# Side chains at a nanobody interface with a Crp/Fnr regulator

The target, a Crp/Fnr family transcriptional regulator from Haliscomenobacteraceae: MTTTRDTSVVAFLRQIPFLEQLPYADLHELALLCQSEQVQRNSVIYSKGDISNHLFVLLRGSVKVCSFSEDGREIIKEMLSPIALFGDLGLVGEKERQENAFSMQDEAQLLRIPIEAFRKLIRRHPSLSMEIVDWLGSRLRRAEARLEALMFKDARERIIDFLKDSAENQGKKIGFELLIKHSMTQQDIANYTGTSRQTVTSVLNELRKSNLIYFNRRSILIRDLERLV

The starting binder, a 121-residue nanobody (VHH): EVQLVESGGGVVQPGGSLRLSCAASGFILSRNINYWYRQAAGIERELIASIGSRDETYYVKSVKGRFTISRDNSENTMYLQMNSLRAEDTGLYYCATYDLQDEDEPAELHWGQGTLVTVSS

Modelled complex:
Amino acid sequence: MTTTRDTSVVAFLRQIPFLEQLPYADLHELALLCQSEQVQRNSVIYSKGDISNHLFVLLRGSVKVCSFSEDGREIIKEMLSPIALFGDLGLVGEKERQENAFSMQDEAQLLRIPIEAFRKLIRRHPSLSMEIVDWLGSRLRRAEARLEALMFKDARERIIDFLKDSAENQGKKIGFELLIKHSMTQQDIANYTGTSRQTVTSVLNELRKSNLIYFNRRSILIRDLERLV
Amino acid sequence: EVQLVESGGGVVQPGGSLRLSCAASGFILSRNINYWYRQAAGIERELIASIGSRDETYYVKSVKGRFTISRDNSENTMYLQMNSLRAEDTGLYYCATYDLQDEDEPAELHWGQGTLVTVSS
């Protein structure tokens, strides 16, 4: 007999695209091994050096994946919005975490999945392996594009690229504009784009004065994506 | 509390004109982007025009050249002048605004109650 909790967890798992089409019985078996967690804002989800034996699904809130330099500067590798899979490198041989994950300015709701349980699912459904390879490939291409941007673009261009990518990935059309609801600080944008908070502030204010964006601490509204240059 | 109140709707013949008003309270229109939407029976609300904080205006193709959006900042009121009205312009007209005034709140689109425009002979 299926419980209401198990049905709810299966529904969450189906929101992950490469799990959407799997049989209910297989997702239900995985769901029995998952743990739902609520994490307060600005809290640690995992740290560098932790054992990499679980992966996570972000269901609500926002997460950053980041590293720190020897002198304590933060570099944000990914900023994640629901629904997103992360902490997944144990699937591909990571034994200890190589990076950190934190909730951002909002409380986060997570689904915690044992790596071993996920591998069992992959073995049962070999087509998942190819979908995961494709997904990892797309992440590699994004990382390479960011590396190129660091070499060939200035800080202003990288910040504008970030705004365009955010609008494409999570923008909601409101009127003629695209709305980005977010829980980022301007320091987070700086850490993601490889620049200073002062530069981010200056660029955002320039764009606002040019009537290209409106913003507060929780939202960015992009008036004309094509003119954002 | 943010409130938007539309007025000026009515019955008009094809080719006629109407002027809609949207009075705002608890909110400063000139600091935000403001919109007119309309909703014909059985159809989702559709955007028709917007005006930004620097008075820049945008219109959808179906109303461009016939409708004019404007704002009186001293009265905290925006307007929609509708000329050359057609039967397909019939519907409920809503003003809406995107509230960015609170630095710490997620932005939400606020709506008025609507004013009915009927274009019929």

The site centres on two stretches of target strand and loop, Ile174 to Lys181 and Asn211 to Arg223. At the start, the nanobody's framework and CDR2 gather around target Phe176, CDR1 meets target Glu177, and CDR3 runs along target Tyr214 to Leu221.

Nothing here is measured in a lab: the structures and the effect of every swap come from computational prediction. Numbering is sequential along each chain, with no antibody scheme, so any number above 121 belongs to the target. Each mutant is built on and compared with the reference, the best design so far.

## CDR1 and CDR2 around target Phe176 and Glu177

The first mutant is p.Ile33Leu/p.Tyr35Ile. Binder Ile33 rests against target Glu177, Tyr214 and Arg223, while Tyr35 touches Gly175 and Glu177 and hydrogen-bonds to the latter. Predicted binding is weaker, so the starting design remains the reference. The mutant cannot be placed reliably on the target. Isoleucine has no hydroxyl to offer Glu177, a plausible cost, although the altered branching at 33 may also matter.

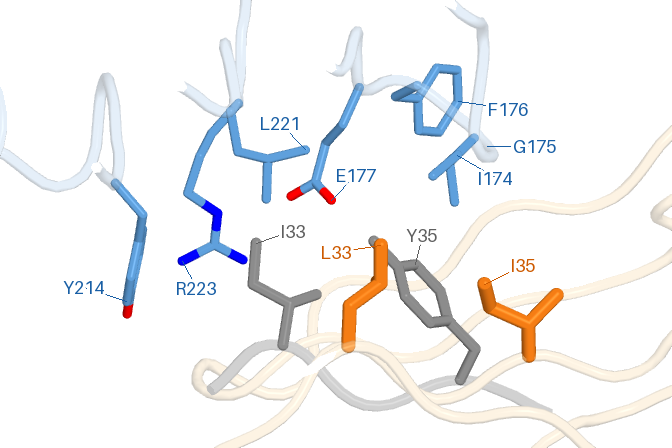
The swaps p.Ile33Leu/p.Tyr35Ile near target Gly175, Glu177, Tyr214 and Arg223, with old side chains gray, new ones orange and target residues blue. These views use one predicted model apiece and draw its polar contacts as dashes; the text goes by what most predictions agree on, which may be fewer bonds.

In p.Ser50Trp, a small CDR2 residue lying against target Phe176 becomes the largest amino acid. This weakens predicted binding. No dependable pose emerges, but binder Leu47, Tyr58 and Val60 already surround Phe176, and there may be no room for an indole.

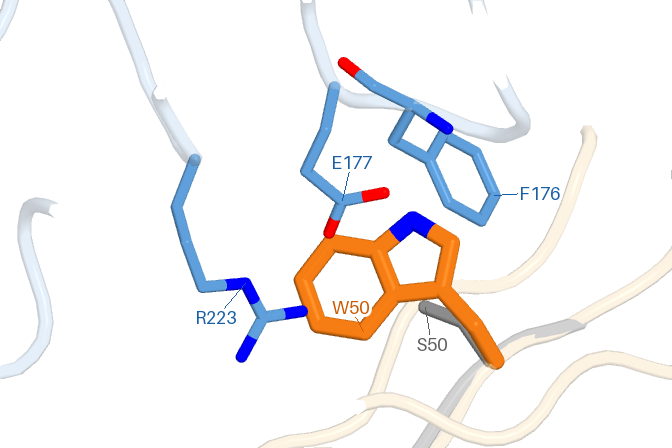
The swap p.Ser50Trp, laid onto the reference pose beside target Phe176, Glu177 and Arg223.

The mutant p.Ser50Met/p.Asp104Gln changes the same serine along with the CDR3 aspartate that forms a salt bridge with target Arg217. Binding is predicted to be weaker, and the bound geometry is uncertain. Methionine could crowd Phe176, and neutral glutamine cannot keep a salt bridge, so either swap may be responsible.

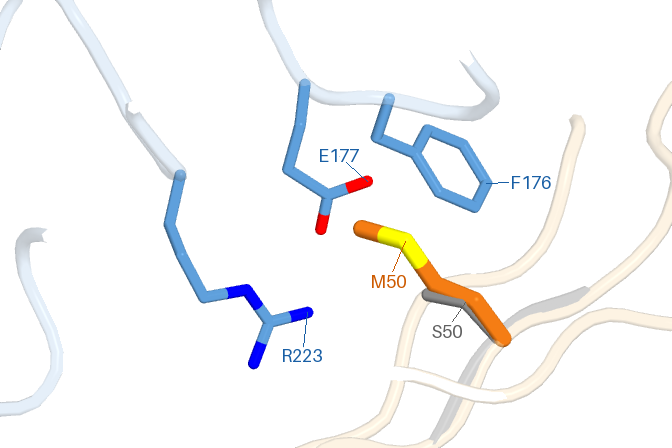
The swap p.Ser50Met, overlaid on the reference pose with target Phe176, Glu177 and Arg223.

## CDR3 and the neighbouring loops

Next comes p.Glu103Leu/p.Asp104Glu. Binder Glu103 lies against target Asn216 and shares a backbone-to-backbone hydrogen bond with Arg217, the residue whose charge Asp104 pairs with. Predicted binding is much stronger, and this mutant becomes the reference.

Leu103 contacts target Tyr214, Phe215, Asn216, Ser219 and Leu221, and its backbone hydrogen-bonds to Ser219. Glu104 only grazes Asn216. Elsewhere, binder Tyr58 gains contact with Asp224, Ile33 leaves Tyr214, and hydrogen bonds from Tyr37 to Gly175 and from the Ser53 backbone to Tyr214 disappear. Burying leucine on a largely nonpolar patch probably outweighs these losses, though the two swaps are not tested separately.

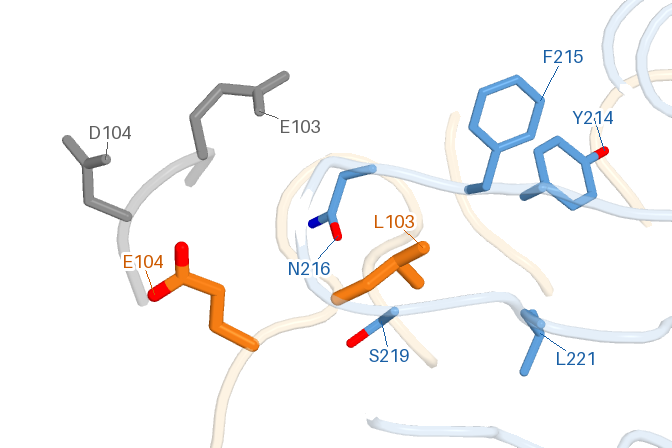
The swaps p.Glu103Leu/p.Asp104Glu by target Tyr214, Phe215, Asn216, Ser219 and Leu221, with the old binder laid onto the new pose.

In this reference, binder Ile33 touches target Glu177 and Arg223, and Tyr59 just brushes Phe176. With p.Ile33Tyr/p.Tyr59Leu, predicted binding becomes much weaker. There is no trustworthy pose to explain why. An aromatic ring may be too large at 33, or Tyr59 may help support CDR2.

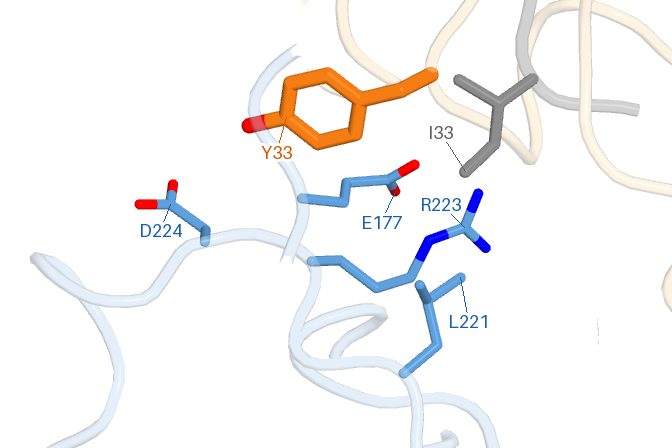
The swap p.Ile33Tyr among target Glu177, Leu221, Arg223 and Asp224.

The pair p.Ser50Thr/p.Leu103Tyr alters the serine beside target Phe176 and the leucine covering the patch between Tyr214 and Leu221. The result is much weaker predicted binding. Thr50 still meets Phe176, but the pose shifts, and Tyr103 lies against Asn216 and Arg217, bonding backbone to backbone with the latter. Binder Pro106 gains target Lys181, while Ser53 loses its hydrogen bond to Tyr214 and Arg54 lets go of Lys209 and Asn211. Withdrawal of residue 103 from the patch is a likely cost, though threonine's extra methyl group may contribute.

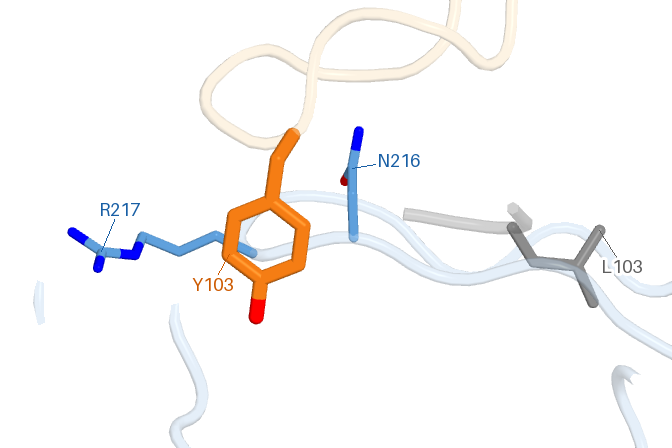
The swap p.Leu103Tyr beside target Asn216 and Arg217, with the old binder superposed on the new pose.

The single swap p.Ala107Phe enlarges a CDR3 residue that touches target Lys172 and Ile174. Binding is predicted to be much stronger, and Phe107 is carried into the new reference.

Phe107 contacts target Leu179, Tyr214, Phe215, Asn216 and Leu221, and its backbone hydrogen-bonds to Ser219. It thus takes over much of the role of Leu103, which leaves Phe215. Binder Ile33 regains Tyr214, Tyr37 again bonds to the Gly175 backbone, and the Asp102 backbone bonds to Asn216, while Glu56 and Tyr58 lose packing against Arg223 and Asp224 respectively. The likely lesson is that a broad nonpolar ring at 107 covers the patch while letting the rest of the binder sit well.

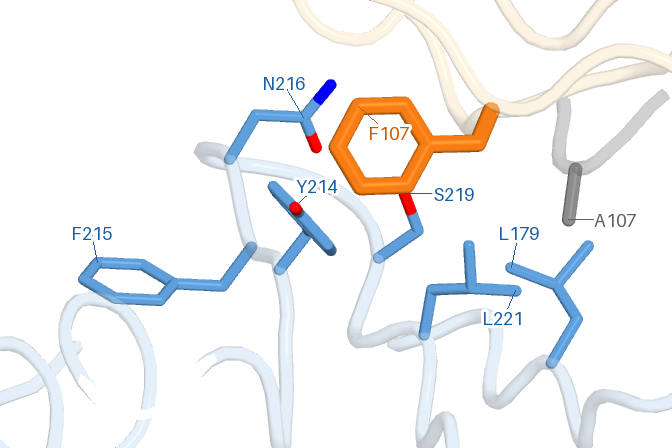
The swap p.Ala107Phe against target Leu179, Tyr214, Phe215 and Leu221, with the old binder laid onto the new pose.

## Facing target Ile174, Phe176 and Lys181

Two binder tyrosines change in p.Tyr58Val/p.Tyr98His: Tyr58 leans on target Phe176, and Tyr98 on Ile174 and Leu221. Predicted binding is far weaker. Both replacements keep the same partners, so the contacts alone do not explain the result. Valine may cover less of Phe176 than a ring does, and polar histidine may be a poor match for two aliphatic side chains.

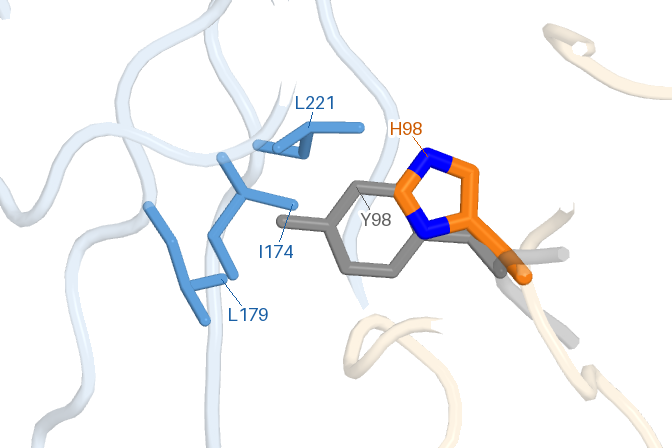
The swap p.Tyr98His near target Ile174, Leu179 and Leu221.

The mutant p.Tyr58Leu/p.Asp102Tyr replaces that same partner of target Phe176, plus an aspartate whose backbone bonds to Asn216. Much weaker binding is predicted. Both contacts survive, but CDR3 rearranges: Leu103 picks up Phe215 and Leu221, Glu105 meets Lys181, and target Arg217 loses its backbone bond with Leu103 and its salt bridge with Glu104. The bond from binder Tyr37 to Gly175 also goes. Two unfavourable mutants now lack the ring at 58, which suggests that it matters, although neither isolates it.

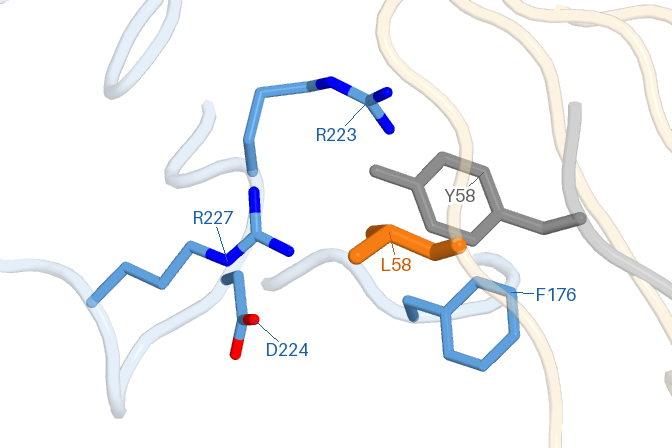
The swap p.Tyr58Leu with target Phe176, Arg223, Asp224 and Arg227.

Binder Pro106 sits against target Lys181 and Arg218, and p.Pro106Glu puts a negative charge there. This makes predicted binding much weaker. Glu106 does form a salt bridge with Lys181, but it no longer touches Arg218. Proline restricts the backbone and may hold neighbouring Phe107 in position, a benefit that a surface ion pair probably cannot replace.

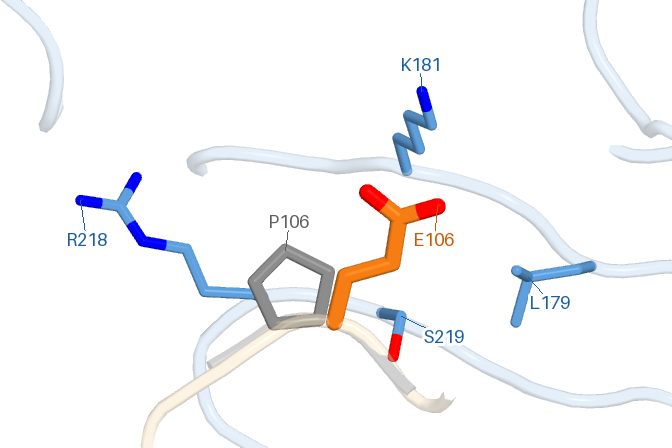
The swap p.Pro106Glu beside target Leu179, Lys181, Arg218 and Ser219.

## The Asn211 edge and the strand surface

In p.Arg54Gln/p.Phe107Ser, the binder gives up an arginine that touches target Asn211 and bonds to the Lys209 backbone, along with the ring on the nonpolar patch. Predicted binding comes out weaker. Gln54 keeps only the Asn211 contact, and Ser107 has no stable partner. Binder Leu103 trades its Arg217 bond for contacts with Phe215 and Ser219, while Ile33 loses Tyr214 and Tyr37 its bond to Gly175. Leucine may be partly compensating for the missing ring.

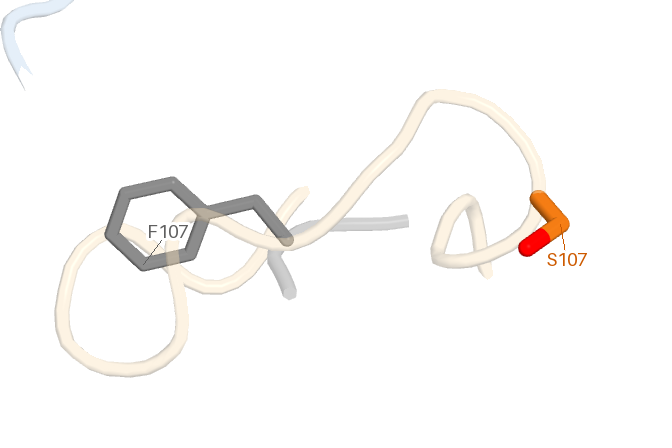
The swap p.Phe107Ser, with the old binder laid onto the new pose and no target residue near enough to draw.

The mutant p.Gly52Asp/p.Tyr98Leu changes a glycine with no lasting target contact and the tyrosine on target Ile174 and Leu221. Predicted binding is stronger, and both swaps enter the reference. Asp52 hydrogen-bonds to Asn211 and forms a salt bridge with Arg223, which binder Glu56 relinquishes. Leu98 keeps both partners, and Ile33 loses Tyr214. Aspartate may be better placed than Glu56 to meet Arg223, and leucine may suit its aliphatic neighbours, but their contributions cannot be separated.

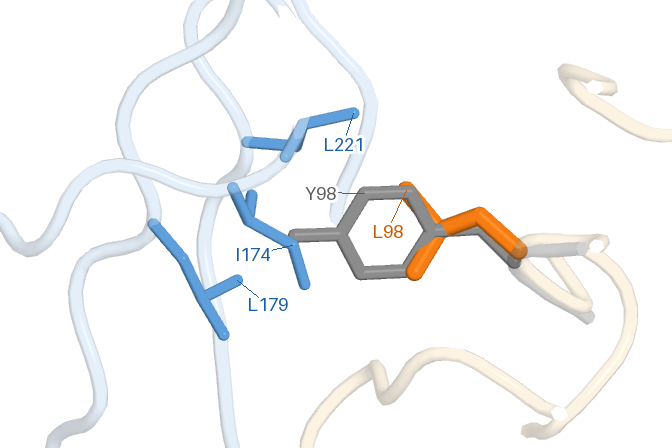
The swap p.Tyr98Leu facing target Ile174, Leu179 and Leu221.

Binder Arg54 now bonds to the backbones of target Arg208 and Lys209 and touches Asn211, while Phe107 still covers the patch. Replacing both, in p.Arg54Ser/p.Phe107Gln, gives much weaker predicted binding. Ser54 scarcely reaches Asn211, and Gln107 retains only Leu179. Binder Glu56 gains a salt bridge with Arg227, but the bonds from Tyr37 to Gly175 and Leu103 to Arg217 are lost. Leu103 gains no patch contacts this time, which may compound the loss of the arginine's hydrogen bonds.

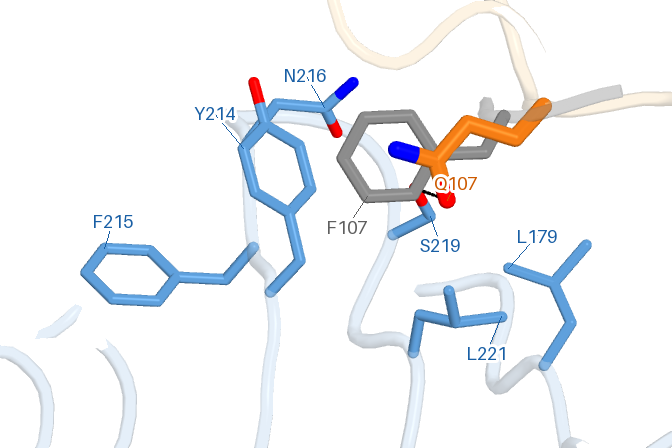
The swap p.Phe107Gln with target Leu179, Tyr214, Phe215 and Leu221.

## CDR3 at target Arg217

In p.Leu103Glu/p.Glu104Gln, both original residues engage target Arg217, Leu103 through its backbone and Glu104 through a salt bridge. Predicted binding is essentially unchanged, and the reference stays. Glu103 only skims Asn216 and Arg217, while Gln104 hydrogen-bonds to Arg217. With Phe107 on the patch, the leucine side chain probably has little left to do. The value of a residue can depend on what surrounds it.

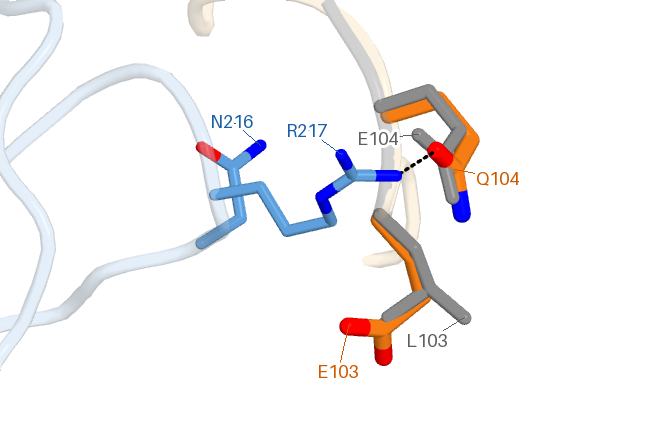
The swaps p.Leu103Glu/p.Glu104Gln next to target Asn216 and Arg217.

## The whole interface

The best design overall carries p.Gly52Asp/p.Tyr98Leu/p.Glu103Leu/p.Asp104Glu/p.Ala107Phe. Its interface is modelled with confidence, and its predicted binding is much stronger than that of the start.

Its sequence: EVQLVESGGGVVQPGGSLRLSCAASGFILSRNINYWYRQAAGIERELIASIDSRDETYYVKSVKGRFTISRDNSENTMYLQMNSLRAEDTGLYYCATLDLQDLEEPFELHWGQGTLVTVSS

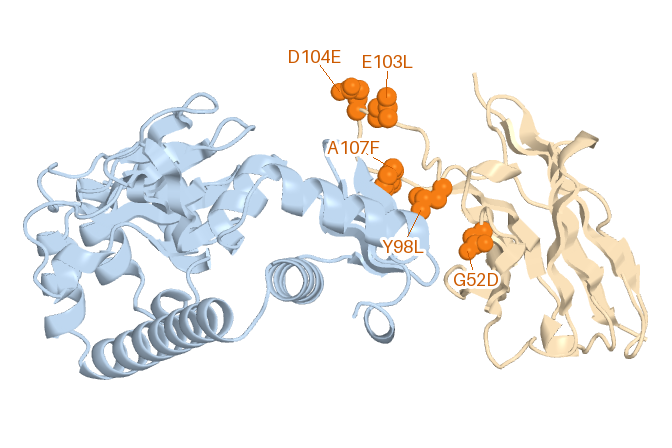
The final complex, with the target pale blue, the binder pale orange and side chains that differ from the start as orange spheres.

Above all, the predictions favour a large nonpolar side chain on the target patch formed by Leu179, Tyr214, Phe215 and Leu221. Binder Phe107 serves best among the variants tried, with proline kept at 106. They also favour leucine at 98, against target Ile174 and Leu221, together with aspartate at 52, facing Asn211 and Arg223.

Around target Phe176, the preferred designs keep a small serine at 50 and an aromatic ring at 58. They also retain binder Ile33 against Arg223, Tyr35 bonded to Glu177 and Arg54 bonded to the Lys209 backbone, although the evidence for these and for Tyr58 comes from paired swaps. Positions 103 and 104 appear more tolerant once Phe107 is present.

The predictions argue against bulk at 50, polar residues at 107, and trading the proline at 106 for a salt bridge.